# A nanobody against a Brachyspira Rrf2 family regulator

The target is an Rrf2 family transcriptional regulator from Brachyspira.

Target sequence: MMYKIKVKSKYLTGINKMIIWVLNNDYHRPKDIFNILKIFYSNTLKIYIQNMLELNLLCIKKVNGIGGIYVNKNFDGEYFYLNIEDDSINLNSLDKKEKCKIIKNNLINKSTIKALSLKNISVCY

Starting nanobody, numbered sequentially: QVQLQESGGGLVQPGGSLRLSCAASGDISNVLRSGWYRQAPGHQRELVAVKSNVLPDIYTESVKGRFTISRDNARKMVYLQMNSLKPEDTAVYYCNAYILLFGSDDVSLEDYWGQGTQVTVSS

Here is the predicted structure of the unmutated complex.
């Protein structure tokens, strides 16, 4: 069953959204990202990118041998998508502790749980 | 290029304390994770403690409540305070850093290790 989980608003501030917008417009290399967003200091942008990478909202991919920054394929800029193959599980019927445990066990990167709002989880389909 | 150097190891009696230090040189402004690992003779290297930017500190169960990881970004230092030391804590301790490296044309995520420092807790 595919679930749609909102990312906490504290991780989707204006600078986060601007970085995501640049990446969604197919700019993945530091020089392009920093040039487009040059109204901000590059060290500020690096900190935001680093935090989103740590939370697995962004990832690094090599394309033609060159490393670039990408939005994670399971993240659409607002929601994180998670497939839980055990259809006997209903996340919305679980208390917060059990919900958190199951979500962590199904995340590729467990650190992503820190970014997720567990209060309102939607089923996709 | 980043280099890590551990210090502060040594011989200590059971119940004693040591503070390990890890000095980093090079560009460490974008450290995703800093950590301490250990390897005893005849064993695989195991995680001891991890510090990250947005996540809680992680400790292996056998050191929880006794060891504390800390980081001083201004001094480019990572520390492991080890209290109530036991003979089973005897190992070579390694500093580790997971660093995001920005080039102008690319970006990479790199894993760096120190040379290790010996901690011996005499029974």
């Amino acid at each position: 069953m595919m679930y749609k989980i909102k990312v906490k608003s504290k991780y989707l501030t204006g600078i986060n959204k601007m970085i995501i917008w640049v990446l969604n417009n197919d700019y993945h290399r530091p020089k392009d990202i920093f040039n487009i967003l040059k109204i901000f200091y590059s060290n500020t942008l690096k900190i935001y990118i680093q935090n989103m990478l740590e939370l697995n909202l962004l990832c690094i991919k090599k394309v033609n041998g060159i490393g670039g920054i990408y939005v994670n394929k399971n993240f659409d800029g607002e929601y994180f998508y998670l497939n839980i193959e055990d259809d006997s599980i209903n996340l919305n019927s679980l208390d917060k502790k059990e919900k958190c445990k199951i979500i962590k066990n199904n995340l590729i990167n467990k650190s992503t749980i820190k970014a997720l709002s567990l209060k309102n989880i939607s089923v996709c389909y | 290029q980043v280099q890590l150097q551990e210090s502060g190891g040594g011989l200590v009696q059971p119940g004693g304390s040591l503070r390990l230090s890890c000095a980093a040189s090079g560009d460490i402004s974008n450290v995703l994770r800093s950590g301490w690992y250990r390897q005893a003779p005849g064993h695989q290297r195991e995680l001891v403690a991890v510090k990250s930017n947005v996540l809680p500190d992680i400790y292996t169960e056998s050191v929880k409540g006794r060891f504390t990881i800390s980081r001083d970004n201004a001094r480019k230092m990572v520390y492991l305070q080890m209290n109530s030391l036991k003979p089973e804590d005897t190992a070579v301790y390694y500093c580790n850093a997971y660093i995001l490296l920005f080039g102008s044309d690319d970006v990479s995520l790199e894993d760096y290790w120190g040379q290790g420092t010996q901690v011996t807790v005499s029974s």

All structures here are computed, so every effect on binding is a prediction rather than a measurement.

## 1. F102W + D106S

In the binder's CDR3, F102 lies against target P30, F34, K46 and I49, and D106 against target G67. The predicted verdict on F102W + D106S is a gain, and this mutant becomes the working design.

W102 keeps the old contacts, reaches target I69 and hydrogen-bonds to target Q50. S106 stays against G67, while binder N30 leaves K46. The larger indole ring and its NH donor plausibly help, but this mutant cannot separate the two substitutions.

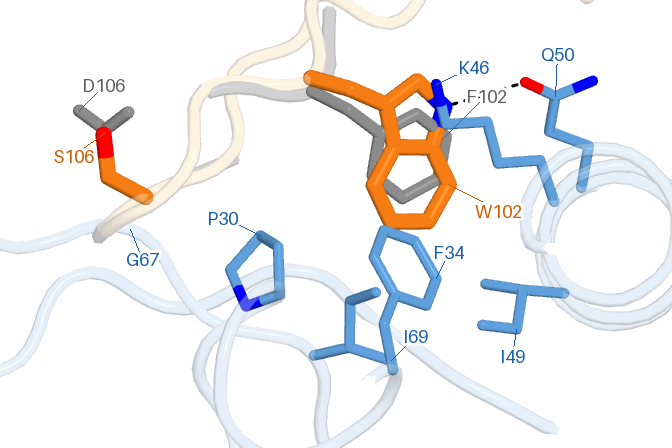
F102W + D106S, with old side chains gray, new ones orange, and target residues, including F34, Q50, G67 and I69, blue. In every panel, a dashed line is a polar contact in that particular model; the text goes by what most predictions agree on, which may be fewer bonds.

## 2. L55G

Binder L55, in CDR2, rests on target S111 and K114. In the L55G mutant, the binder's predicted hold on the target is stronger, and the substitution is kept.

Glycine only grazes K114, so added contact does not explain the gain. Less bulk or a more permissive backbone may let the loop settle better.

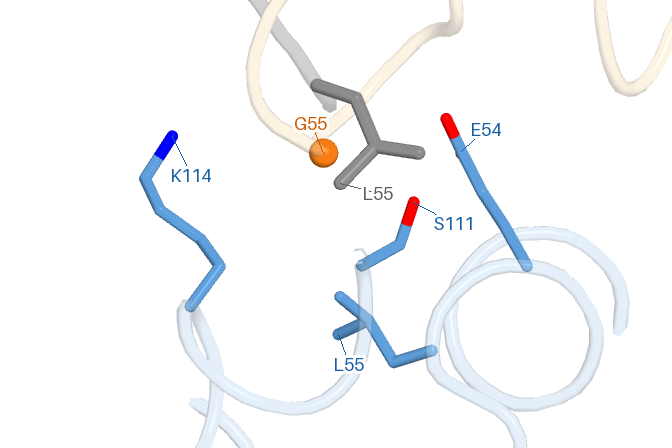
L55G beside target E54, L55, S111 and K114.

## 3. V54T

V54 in CDR2 contacts target N51, E54 and L55, with backbone hydrogen bonds to E54 and K114. With V54T, the modelled interaction suffers, so valine stays.

Threonine adds a hydrogen bond to E54 but loses target L55 and the bond to K114. The two side chains are similar in shape, which suggests that valine's nonpolar surface is what counts.

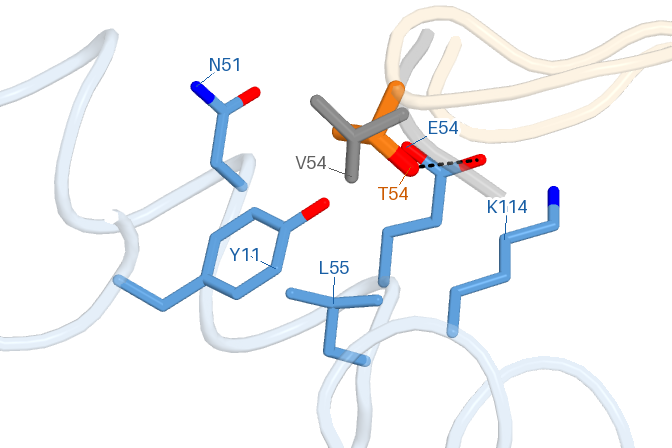
V54T among target N51, E54, L55 and K114.

## 4. W102F

Binder W102 touches target P30, F34, K46, I49 and I69 and hydrogen-bonds to Q50. In the W102F mutant, the computed interaction is weakened, and tryptophan is retained.

Phenylalanine gives up I49, I69 and Q50, and binder L100 loses target I60. Because S106 remains, this reversion isolates the value of tryptophan, which probably fills the site more completely.

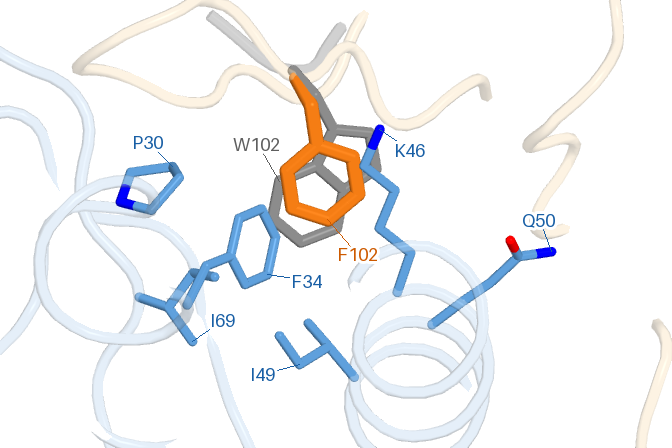
W102F with target P30, F34, K46, I49, Q50 and I69.

## 5. P56Q

P56 in CDR2 brushes target K114. The P56Q mutant is expected to bind about as well as the working design and is not carried forward.

Glutamine makes a backbone hydrogen bond to K114, whose benefit may be offset by the loss of proline's rigidity.

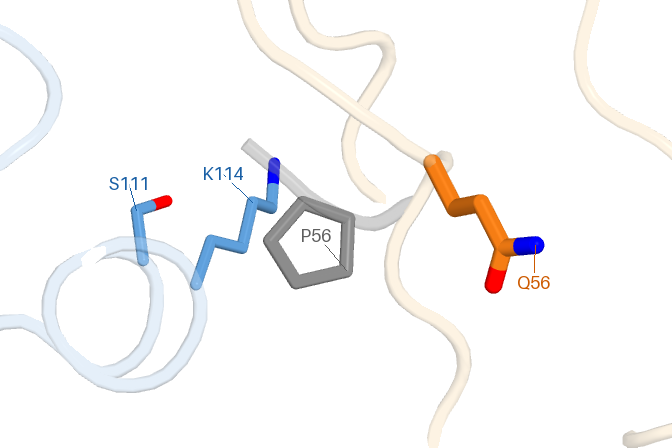
P56Q near target S111 and K114.

## 6. G55F

Binder G55 makes only glancing contact with target K114. According to the model, G55F likely diminishes binding, and glycine stays.

The ring lies against target E54, S111 and K114. These contacts apparently fail to repay the cost of fitting a large side chain into the loop.

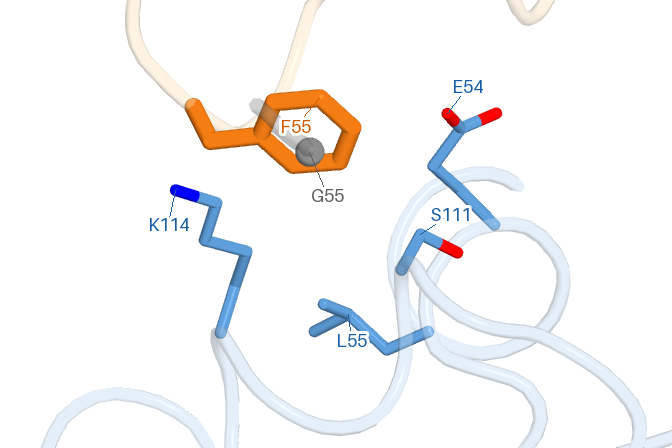
G55F with target E54, L55, S111 and K114.

## 7. I58R

I58 in CDR2 just reaches target K110 and S111. For I58R, the computed verdict is a loss, and the substitution is dropped.

Arginine finds no lasting partner on the target. The contacts explain little, although a positive charge near K110 could be unfavorable.

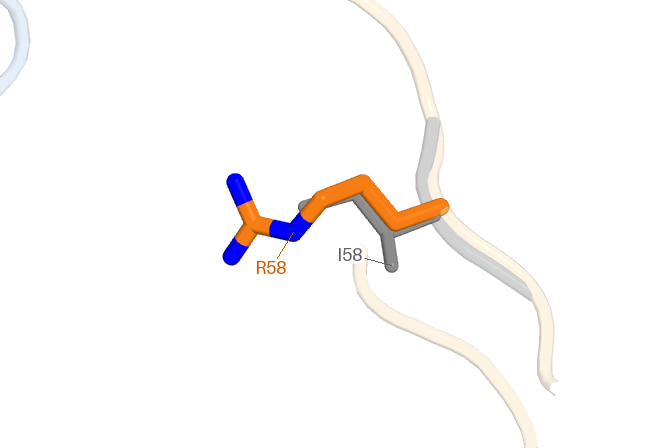
I58R, with the old binder laid onto the new pose and no target residue close enough to draw.

## 8. G55R

Binder G55 sits at the fringe of target K114. In the G55R mutant, the binder's predicted hold is far weaker, so the working design stands.

Arginine leans on target S111. Like leucine and phenylalanine, it fares worse than glycine, and repulsion from K114 may add to the penalty for bulk.

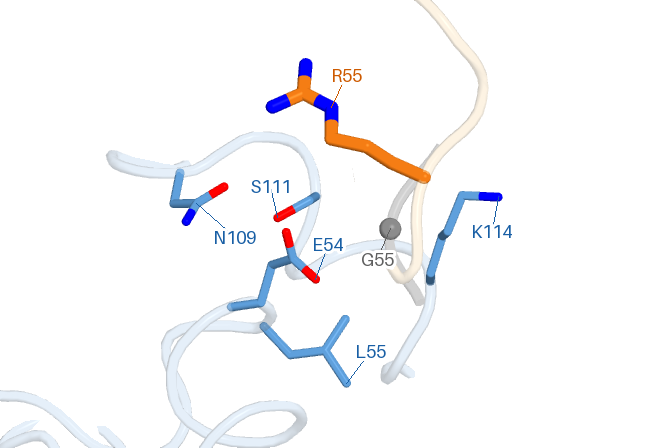
G55R near target E54, N109, S111 and K114.

## 9. V107A

V107 in CDR3 nestles against target I60, G68 and I69, and its backbone hydrogen-bonds to that of G67. The modelled interaction suffers with V107A, which is set aside.

Alanine keeps the backbone bond but loses the side-chain packing. Binder L100 also loses I60, while binder P56 gains target K114. A methyl group is probably too small to cover this hydrophobic patch.

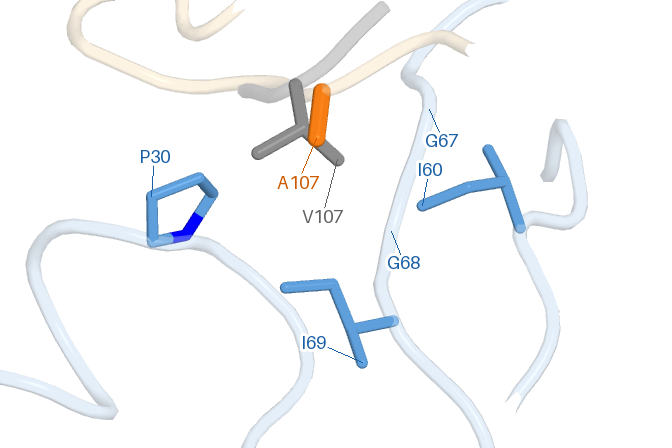
V107A with target I60, G67, G68 and I69.

## 10. L109R

L109 in CDR3 rests against target I60. In the L109R mutant, the predicted interaction is weakened, and leucine remains.

Arginine still touches I60, so the contacts alone do not explain the loss. A charged group is presumably a poorer neighbor for isoleucine.

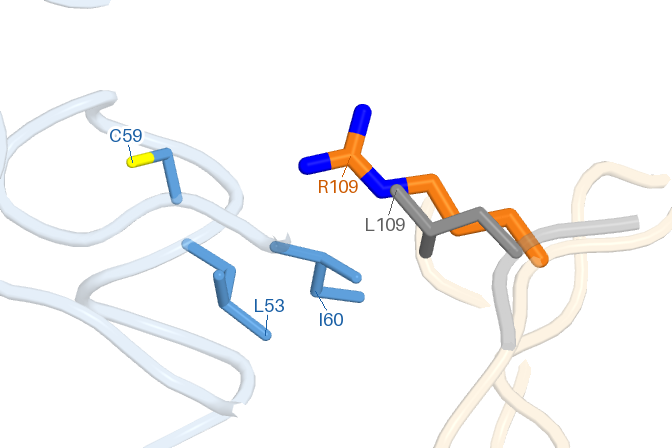
L109R beside target L53, C59 and I60.

## 11. S52L

S52 in CDR2 hydrogen-bonds to target E54. The S52L mutant is expected to bind less avidly than the working design and is not adopted.

Leucine presses against E54 without a hydrogen bond. Its nonpolar bulk may crowd a glutamate that also engages the CDR2 backbone.

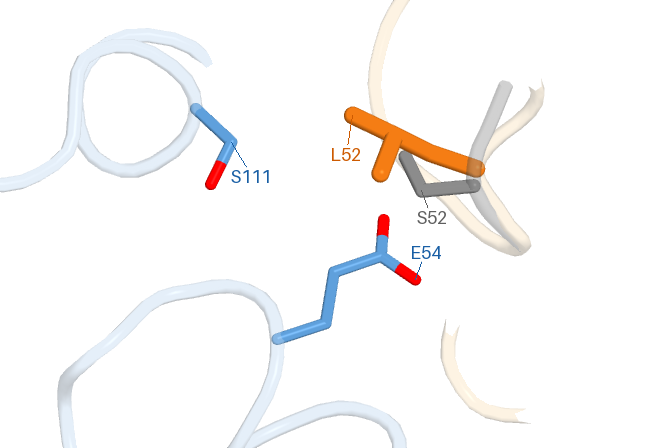
S52L near target E54 and S111.

## 12. I58V + S106F

Binder I58 skims target K110 and S111, and binder S106 lies against target G67. The model indicates that I58V + S106F likely diminishes binding greatly, and neither substitution is kept.

V58 has no stable target contact, and F106 only brushes target P30 and G67. The ring may fit poorly beside this strand, but either change could be responsible.

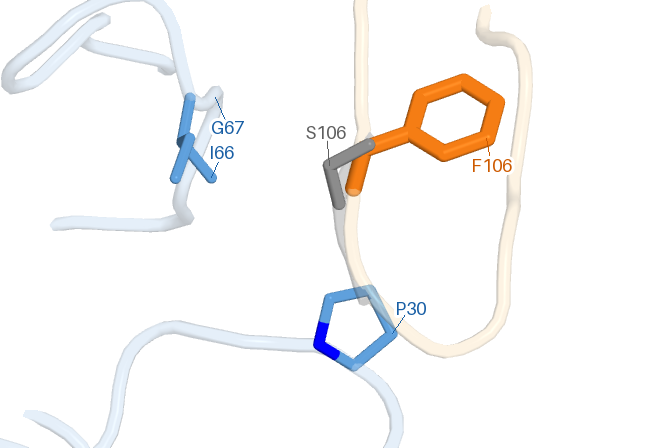
S106F with target P30, I66 and G67.

## 13. V107M

Binder V107 covers target I60, G68 and I69 and pairs with the backbone of G67. The predicted verdict on V107M is a large loss, so valine stays.

Methionine keeps I60, I69 and the backbone bond but trades G68 for target P30, while binder P56 gains target K114. Since alanine also loses, the site seems to prefer a compact, branched side chain.

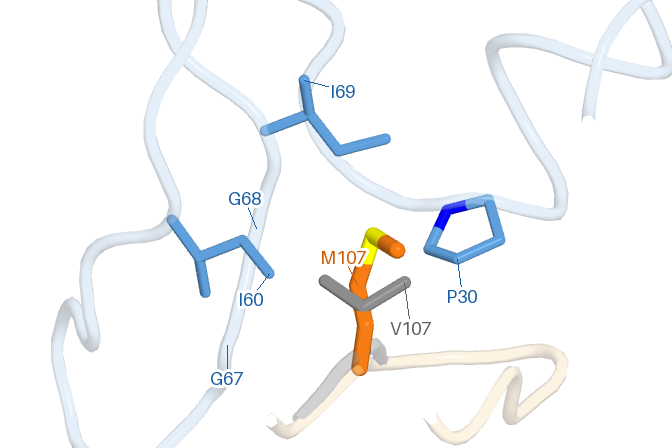
V107M among target P30, I60, G67, G68 and I69.

## 14. P56K + S104M

Binder P56 grazes target K114, and S104 in CDR3 shares a backbone-to-backbone hydrogen bond with target K31. In the P56K + S104M mutant, the binder's computed hold is essentially unchanged, and the working design stands.

K56 gains a backbone hydrogen bond to K114, whereas M104 loses its bond and only skims target P30 and K31. The effects may cancel, or both may be small.

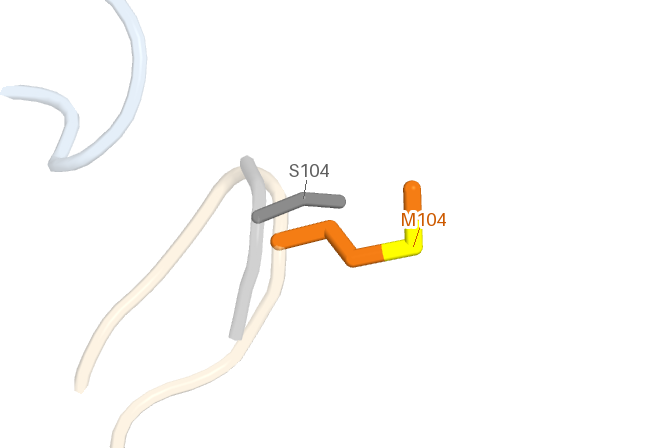
S104M, with no target residue close enough to draw.

## 15. N30G

N30 in CDR1 lies against target Q50. The modelled interaction benefits from N30G, which joins the working design.

Glycine scarcely meets Q50, but neighboring binder S29 now makes a backbone hydrogen bond to it, and binder L100 loses its Q50 contact. Removing the side chain may let the CDR1 backbone approach more favorably.

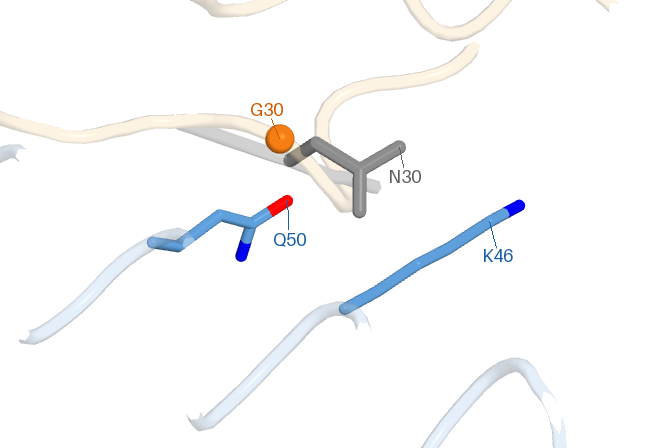
N30G near target K46 and Q50.

## 16. G30K

Binder G30 has only marginal contact with target Q50. In the G30K mutant, the predicted interaction is greatly weakened, and glycine is retained.

Lysine rests on Q50, binder L100 regains its contact there, and the S29 hydrogen bond disappears. This resembles the arrangement with asparagine, suggesting that these side chains obstruct the backbone's approach.

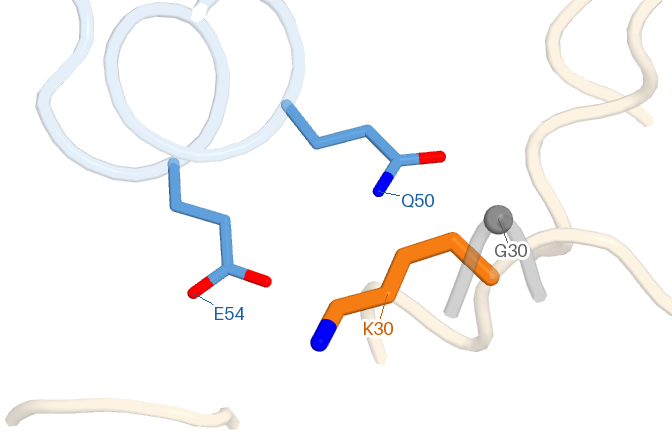
G30K beside target Q50 and E54.

## 17. S52G

Binder S52 touches target E54 and hydrogen-bonds to it. The S52G mutant is expected to bind more avidly than the working design, and replaces it.

Glycine hardly reaches E54, so the serine hydrogen bond appears dispensable. The preference runs from glycine through serine to leucine, suggesting that room around E54 matters more than direct contact.

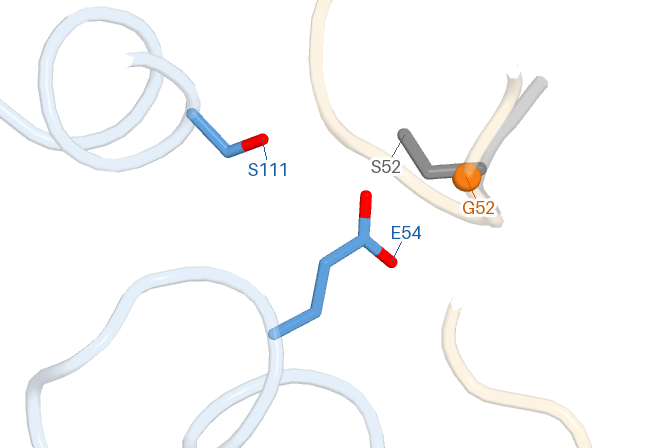
S52G near target E54 and S111.

## 18. W102F

With glycines now at binder positions 30 and 52, W102 still contacts target P30, F34, K46, I49 and I69 and hydrogen-bonds to Q50. By the model's account, W102F likely diminishes binding sharply, and tryptophan stays.

Phenylalanine loses I69 and the Q50 bond, although binder S106 gains contact with target G67. Both reversions share those losses, pointing to the indole's reach and NH group as its likely advantages.

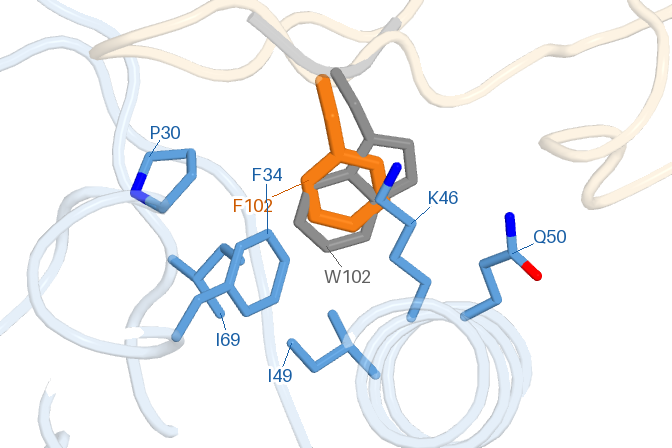
W102F among target P30, F34, K46, I49, Q50 and I69.

## The final design

The best design carries N30G + S52G + L55G + F102W + D106S. It is predicted to bind far better than the starting nanobody, and its interface is modelled with confidence.

Final sequence: QVQLQESGGGLVQPGGSLRLSCAASGDISGVLRSGWYRQAPGHQRELVAVKGNVGPDIYTESVKGRFTISRDNARKMVYLQMNSLKPEDTAVYYCNAYILLWGSDSVSLEDYWGQGTQVTVSS

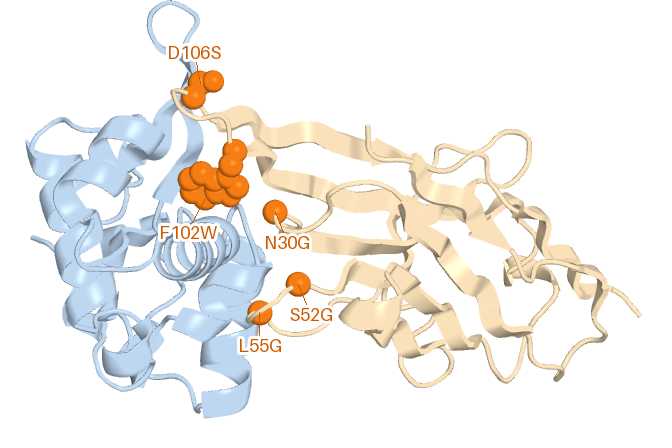
The final complex, with the target pale blue, the binder pale orange and side chains that differ from the start as orange spheres.

## What this target wants from a binder

In CDR3, the predictions favor closely fitted hydrophobic side chains. Tryptophan at 102 spans the site around target F34, I49 and I69 while bonding to Q50. Valine at 107 suits the strand surface at target I60, G68 and I69, and leucine at 109 adjoins I60. Binder L100 contacts target L53 and I60, and binder D105 forms a salt bridge with target R29, though neither is tested by substitution.

In CDR1 and CDR2, the predictions favor glycine at 30, 52 and 55, probably because it helps the loops make backbone hydrogen bonds to target Q50 and E54. Valine at 54 supplies nonpolar contact with target L55. Binder position 56 appears tolerant.

The predictions argue against bulk at the three glycine positions, threonine at 54, phenylalanine at 102, a shorter or longer side chain at 107, and arginine at 58 or 109.